Side-chain replacements in a minibinder for a phage tail assembly chaperone

The target is a phage tail assembly chaperone from Enterobacteriaceae, or possibly one domain of it.

Target sequence: MANTQNIPSGWFDVTDARHPRWSDVSRRTITLDVLFGWCRESGTYIPFTASPDDGEAHGRQLFADAKAGEYGEVAPPPAATAKAVQAEMALRIREATAVLSALGVRQETLEDAVDLGMVGDDALAGQDAIRTAVKAWKTYRVRVSQVPAQPGYPQNVGWPDAPQSDSTGSDSGRAEV

The starting minibinder has 69 residues: METLREFAERIQKAMEEKGDYTFSAQQALNWAMAALDNYPGMEKNIEEFLDWVAFRHEELLKEREEAEQ

Predicted structure:
């Protein structure tokens, strides 16, 4: 007999959840007070942070349901200061700049292949895909830089969605080494 | 004889040293450690939660080892 799982069926079922709030100014996770199935008898709500990138299905589902309004309106993040928002802006701008740098190298490489006559059937499609991605990431970076112009700044800001960054499942919620 | 706190600390050390744990598992561990101070009478549930964290971590480490062959 393999290792016995000690967790009864339904233990991570969400019996109830309340007080959803963005965990911080990045708005990447939602924190709630959750009554999980294993706490049903005691009635104990525990603070739980739901992430769309959690390696566990219950965490991903809770984030999706909370964001959709299943547990009420998600409150603005606590302690949202201009300094905290500006730090998040800097992180997002650095990320976009790194992606744009990598796309620039790919673009140059493809241009070199064209110049050298070393292109396959998909060269034009590849160039168009890179151009589209560059435009999307530049647009994103501009929109991030404009967050301070939002009426709710700094307490209640909206972040643009990063281009296509959610198309891969490589960060399945496991801790990064 | 290992206490629940010692068990939780051993799990935390293993997760920090080896990686490969989920966002939910880290939170469950953090909650269990806080609950030892704040929720007398829930020791059975705390132990079961810690057992899940340890089991899940071992599962993920095994998957990593198999992928590395």
């Amino acid at each position: 007999m393999a290792n016995t799982q000690n967790i009864p069926s339904g233990w991570f079922d969400v019996t109830d959840a309340r007080h959803p709030r963005w965990s911080d100014v990045s708005r990447r996770t939602i924190t709630l007070d959750v009554l999980f199935g294993w706490c049903r008898e005691s009635g104990t709500y525990i603070p739980f942070t739901a992430s769309p990138d959690d390696g566990e299905a219950h965490g991903r589902q809770l984030f999706a349901d909370a964001k959709a309004g299943e547990y009420g309106e998600v409150a603005p993040p606590p302690a949202a200061t201009a300094k905290a928002v500006q730090a998040e802006m800097a992180l997002r701008i650095r990320e976009a700049t790194a992606v744009l740098s990598a796309l620039g190298v790919r673009q140059e490489t493809l241009e070199d292949a064209v110049d050298l006559g070393m292109v396959g059937d998909d060269a034009l499609a590849g160039q168009d895909a890179i151009r589209t991605a560059v435009k999307a990431w530049k647009t994103y970076r501009v929109r991030v830089s404009q967050v301070p112009a939002q009426p709710g700044y700094p307490q209640n800001v909206g972040w643009p969605d990063a281009p296509q960054s959610d198309s891969t499942g490589s960060d399945s919620g496991r801790a990064e080494v | 004889m290992e206490t629940l706190r010692e068990f939780a600390e051993r799990i935390q050390k293993a997760m920090e040293e080896k990686g490969d744990y989920t966002f939910s598992a880290q939170q469950a561990l953090n909650w269990a450690m806080a609950a030892l101070d704040n929720y007398p009478g829930m020791e059975k549930n705390i132990e079961e939660f810690l057992d899940w964290v340890a089991f899940r971590h071992e599962e993920l480490l095994k998957e990593r080892e198999e992928a590395e062959q």

The site on the target includes strand residues I46, F48 and T49, the helical residue H58, and loops bearing I7, W11, F12, W38 and D54 to E56. Residues near both ends of the target chain also lie within reach. All structures and outcomes here are computed predictions, and none has been checked by experiment.

Design 1. The starting binder receives two replacements, D to A at loop position 20 and F to S at position 23 in helix 2. Together they are expected to help. D20 forms a salt bridge with target R174, whereas A20 has no steady partner. F23 rests on target T49, S51 and D54 and shares a backbone hydrogen bond with G173, while S23 only grazes T49 and D54. Binder F49 gains contact with target W11, but the mostly reduced contacts do not explain the improvement. Both replacements pass into the current lead.

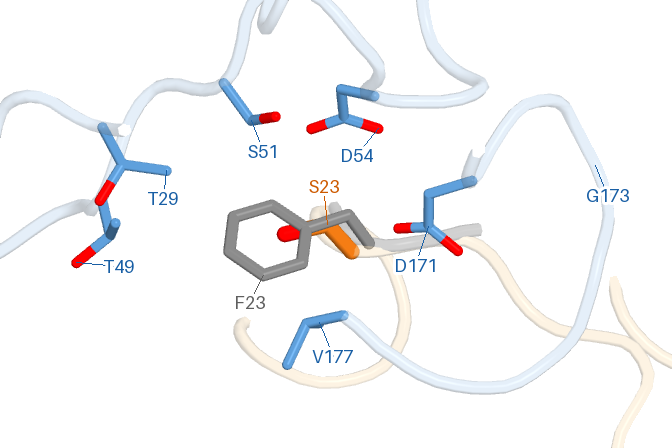
F to S at position 23 near target T49, S51 and D54, with the old side chain gray, the new one orange and target residues blue. Only one of the repeated predictions is pictured each time, with dashes for its possible hydrogen bonds; only those that persist from model to model count as bonds in the text.

Design 2. M to W at loop position 42 is expected to hurt badly. In the current lead, M42 lies against target W38; with tryptophan there, the binder cannot be placed reliably on the target. A flexible methionine may fit beside W38 in a way that a large, rigid ring system cannot.

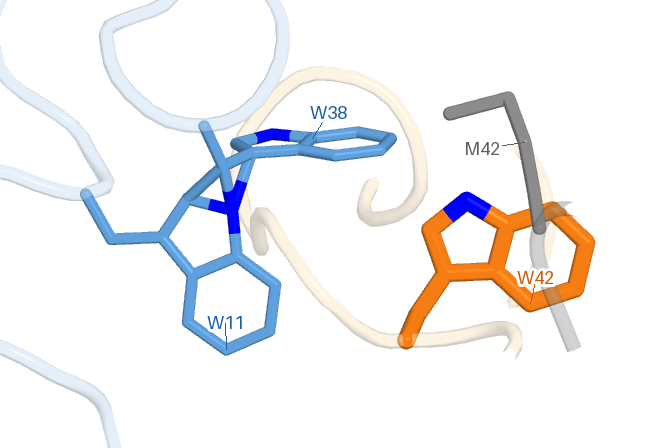
M to W at position 42, overlaid on the earlier pose beside target W11 and W38.

Design 3. Changing E to G at position 48, in helix 3, is expected to help. The glutamate leans on target W11, which glycine hardly reaches. Binder F49 exchanges its contact with W11 for one with target I46, and binder W52 gains target H58. Glycine usually destabilizes a helix, but removing this side chain may let its neighbors settle more favorably. This becomes the current lead.

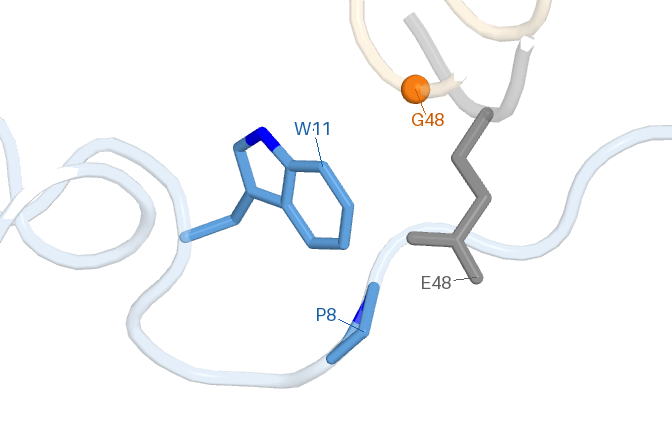
E to G at position 48, with target P8 and W11.

Design 4. Y to G at loop position 21 is expected to hurt greatly. Y21 only brushes target R174 and A175, yet the glycine variant has no dependable binding arrangement. Such light contacts do not account for the loss. Perhaps tyrosine supports the shape of the loop before helix 2, and glycine leaves it too mobile.

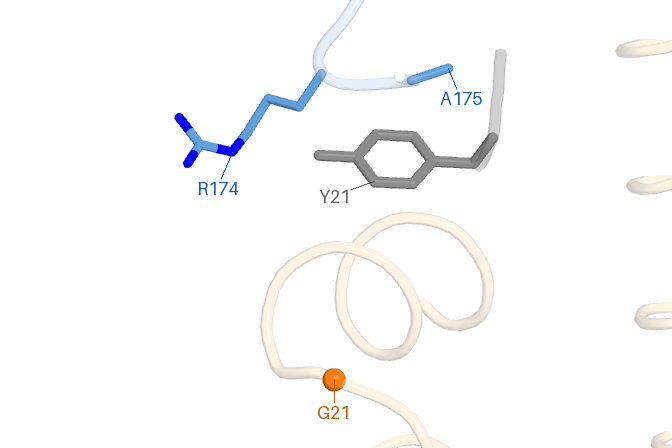
Y to G at position 21, overlaid on the earlier pose near target R174 and A175.

Design 5. In helix 2, S to E at position 24 is expected to hurt severely. S24 nestles against target F48 and E56 and hydrogen-bonds to D54 and H58, with a backbone hydrogen bond to D54 as well. The glutamate variant yields no trustworthy complex. Its longer side chain probably crowds this spot while bringing negative charge close to the acidic D54 and E56.

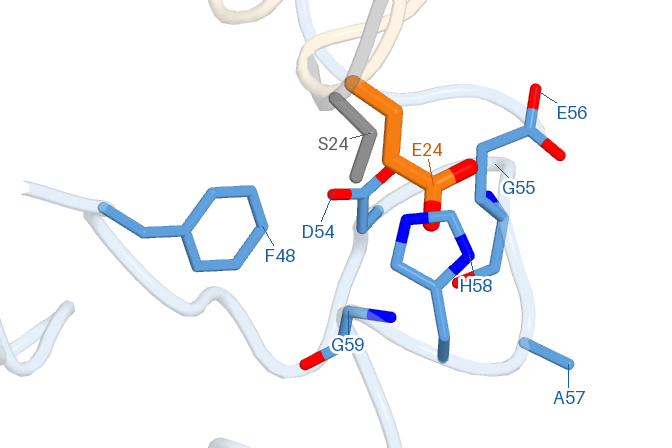
S to E at position 24, overlaid on the earlier pose among target F48, D54, E56 and H58.

Design 6. This design pairs T to Y at loop position 22 with W to V at position 52 in helix 3, and is expected to hurt badly. T22 contacts target G55 and hydrogen-bonds to E56, while W52 spans target I7, F12, E56 and H58. After the replacements, the binder's placement is uncertain. Valine may be too small or tyrosine too bulky; their effects cannot be separated here.

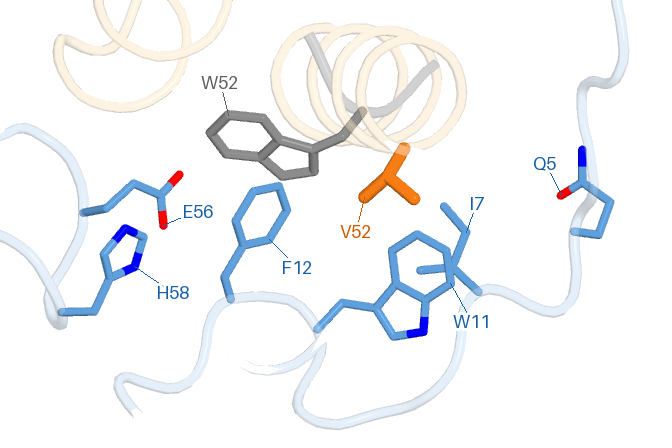
W to V at position 52, with target I7, F12, E56 and H58.

Design 7. L to F at position 60 and E to D at position 63, both in helix 3, are together expected to hurt greatly. L60 sits against target V177, whereas F60 merely skims target E56. Neither acid at position 63 holds a steady contact in this comparison. Losing the hydrophobic contact with V177 may matter, but aspartate also favors helices less than glutamate, so either replacement could contribute.

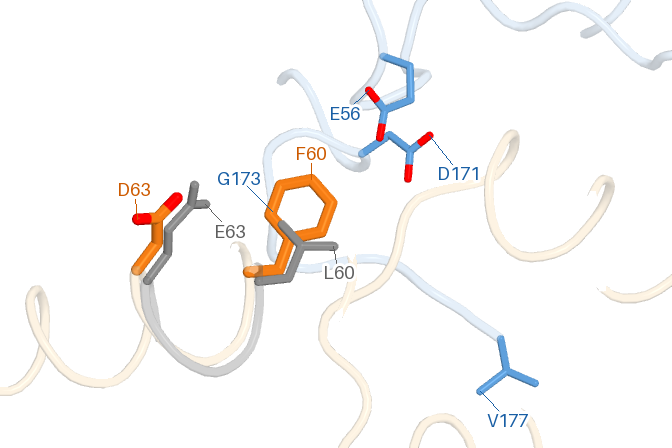
L to F at position 60 and E to D at position 63, with target E56, D171, G173 and V177.

Design 8. On its own, W to Y at position 52 is expected to hurt. Tyrosine keeps target F12 and E56, adds a hydrogen bond to E56 and reaches W11, but gives up I7 and H58. Target W38 loses its contact with binder W31 and gains a backbone hydrogen bond with binder N45. The new bonds apparently do not make up for the coverage of tryptophan's broader rings.

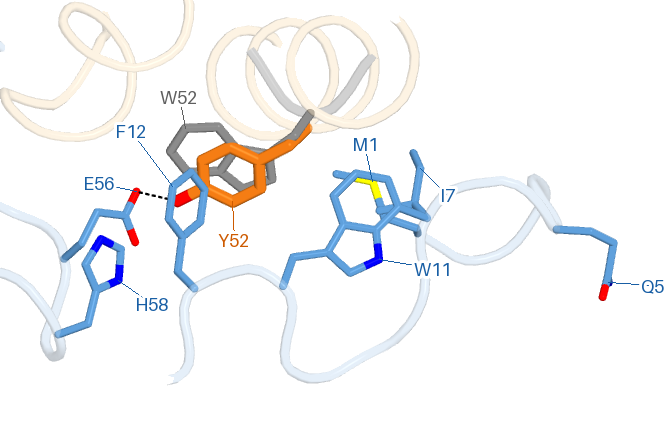
W to Y at position 52, with target I7, W11, F12, E56 and H58.

Design 9. F to N at position 49, in helix 3, is expected to help. Phenylalanine touches target F12, W38 and I46. Asparagine retains only W38 from that group but forms a hydrogen bond to target W11. Tryptophan has a ring NH that can donate such a bond, so a well-placed polar partner may suit this aromatic patch better than more hydrophobic bulk. N49 joins the current lead.

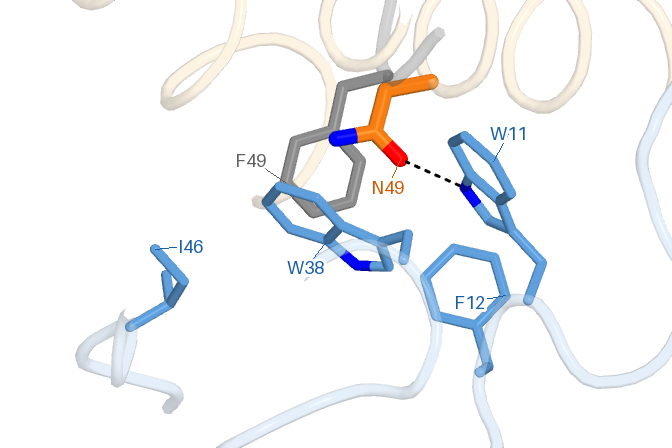
F to N at position 49, with target W11, F12, W38 and I46.

Design 10. Combining N to A at position 49 with W to Y at position 52 is expected to hurt severely. Alanine still meets target W38 but loses the hydrogen bond to W11, although binder G48 gains a backbone bond there. Y52 again hydrogen-bonds to target E56 while losing I7 and H58, and binder F55 parts from target Q5. The drop exceeds that in design 8, hinting that N49 matters, though the two designs have different parents.

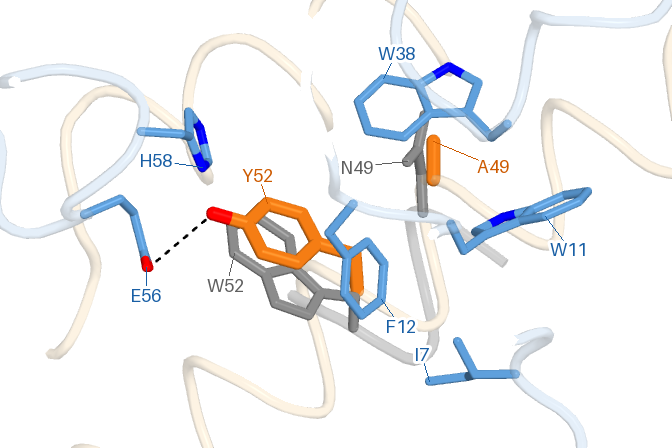
N to A at position 49 and W to Y at position 52, with target W11, F12, W38 and E56.

Design 11. W to K at position 31, in helix 2, is expected to hurt badly. W31 lies against target W38 and I46, and with lysine no convincing complex emerges. A slender, charged side chain is probably a poor substitute for a flat aromatic face on this hydrophobic surface.

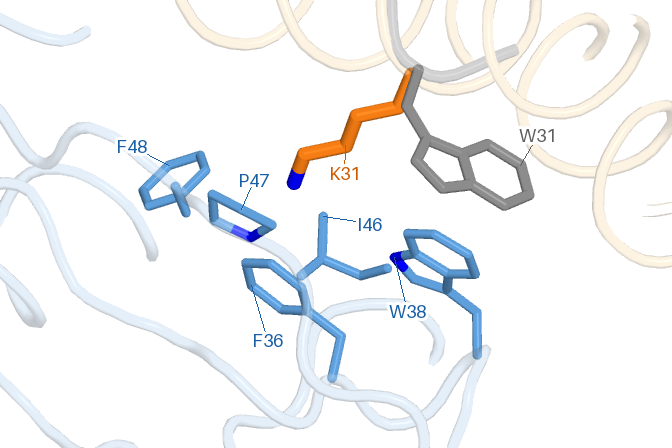
W to K at position 31, overlaid on the earlier pose near target W38, I46 and F48.

Design 12. In helix 1, F to K at position 7 is expected to make little difference. Neither residue has a lasting contact with the target, which may explain the tolerance. The binder does shift, and its F55 loses target Q5, at no evident cost. The current lead keeps F7.

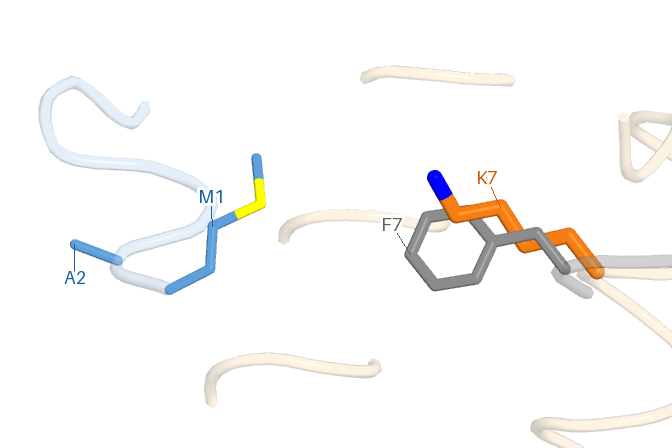
F to K at position 7, with target M1 and A2.

Design 13. Replacing S with N at position 24 is expected to hurt greatly. Asparagine preserves the contacts with target F48, E56 and H58, including the H58 hydrogen bond, but the bonds to D54 disappear. Binder W52 also loses H58, and binder F55 loses target Q5. Since asparagine is uncharged, size and hydrogen-bond geometry seem to matter here even without charge repulsion.

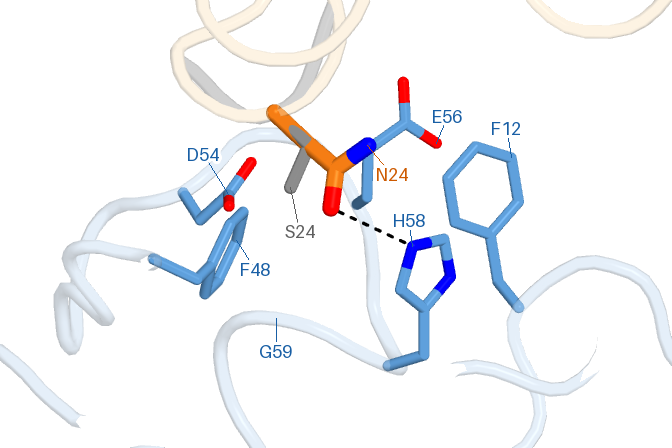
S to N at position 24, with target F48, D54, E56 and H58.

Design 14. E to D at position 2, in the binder's opening loop, leaves predicted binding about the same. The charge is conserved, and neither side chain steadily engages the target. Binder F55 again separates from target Q5, suggesting that this contact is dispensable. The replacement is not carried forward.

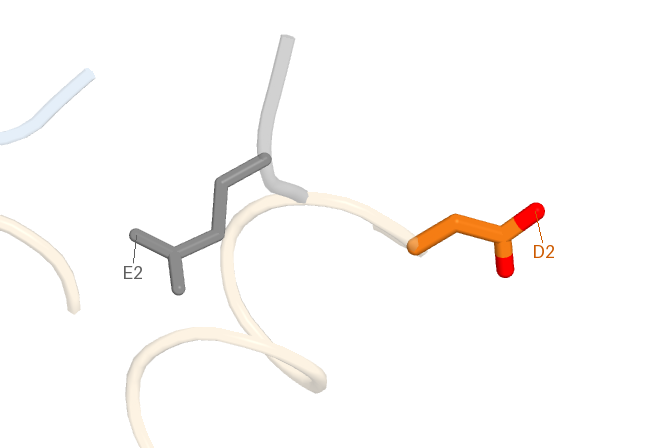
E to D at position 2, with the old binder overlaid on the new pose and no target residue close enough to draw.

Design 15. Y to K at loop position 21 comes with N to V at position 45 in helix 3, a pair expected to hurt severely. In the current lead, Y21 rests on target E176, while N45 lies against target W38 and hydrogen-bonds to its backbone. The variant has no reliable placement. Valine's side chain cannot make that bond, but design 4 suggests that losing Y21 could also be responsible.

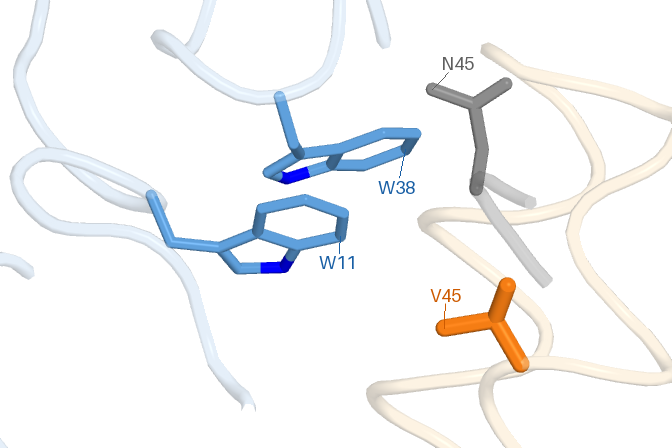
N to V at position 45, overlaid on the earlier pose beside target W11 and W38.

Design 16. F to R at position 55, in helix 3, is expected to be roughly neutral. Phenylalanine contacts target T4 and Q5, whereas arginine makes only glancing contact with T4 and I7. Close packing against this end of the target appears to add little. The current lead stays unchanged.

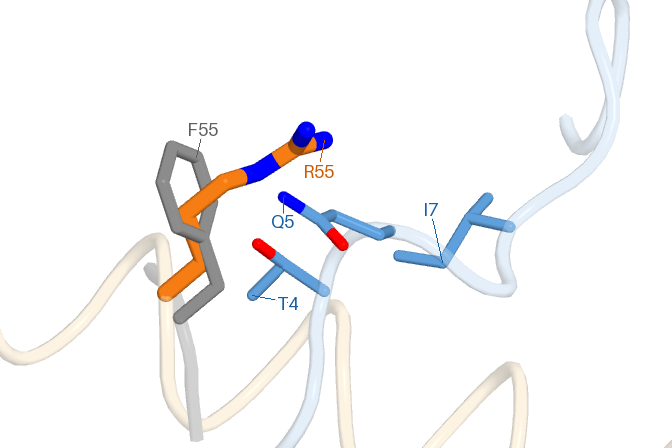
F to R at position 55, with target T4, Q5 and I7.

Design 17. A to H at position 20 together with S to L at position 24 is expected to hurt badly. A20 just reaches target E176 and V177, while S24 hydrogen-bonds to target D54 and H58. No credible binding arrangement remains. Leucine is larger than serine and lacks its hydroxyl, making it the likelier cause given designs 5 and 13, although histidine may contribute.

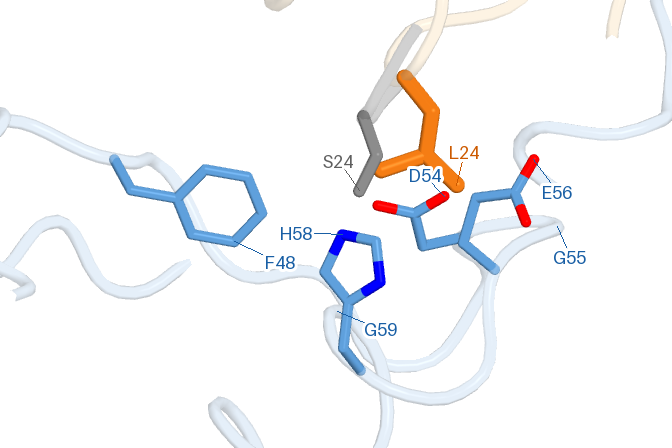
S to L at position 24, overlaid on the earlier pose among target F48, D54, E56 and H58.

The best design overall is design 9, carrying A20, S23, G48 and N49. Its interface is modelled with confidence, and its predicted binding is far better than that of the start.

Final sequence: METLREFAERIQKAMEEKGAYTSSAQQALNWAMAALDNYPGMEKNIEGNLDWVAFRHEELLKEREEAEQ

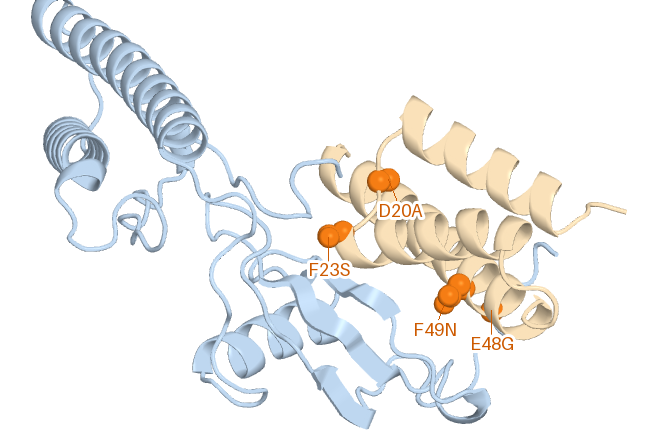
The whole final complex, with the target pale blue, the binder pale orange and side chains that differ from the start as orange spheres.

The predictions favor a binder that combines compact polar side chains with broad aromatic ones. At position 24 they favor serine, small and able to hydrogen-bond to target D54 and H58. At position 49 they favor asparagine, which bonds to target W11. Tryptophan is preferred at position 31, against target W38 and I46, and at position 52, across target I7, F12, E56 and H58. Tyrosine at 21 and methionine at 42 are worth keeping, and glycine is favored over glutamate at 48. A20 and S23 are supported only as a pair.

Other polar links complete the modelled interface, though none is tested alone. Binder T22 hydrogen-bonds to target E56, binder R56 forms a salt bridge with that same glutamate, and binder Q27 and N45 bond to the backbones of target T49 and W38, respectively.

The predictions argue against larger side chains at 24, smaller ones at 52, lysine at 31, glycine at 21, tryptophan at 42, and F60 combined with D63. The replacements tried at binder positions 2, 7 and 55 are tolerated but offer no expected gain.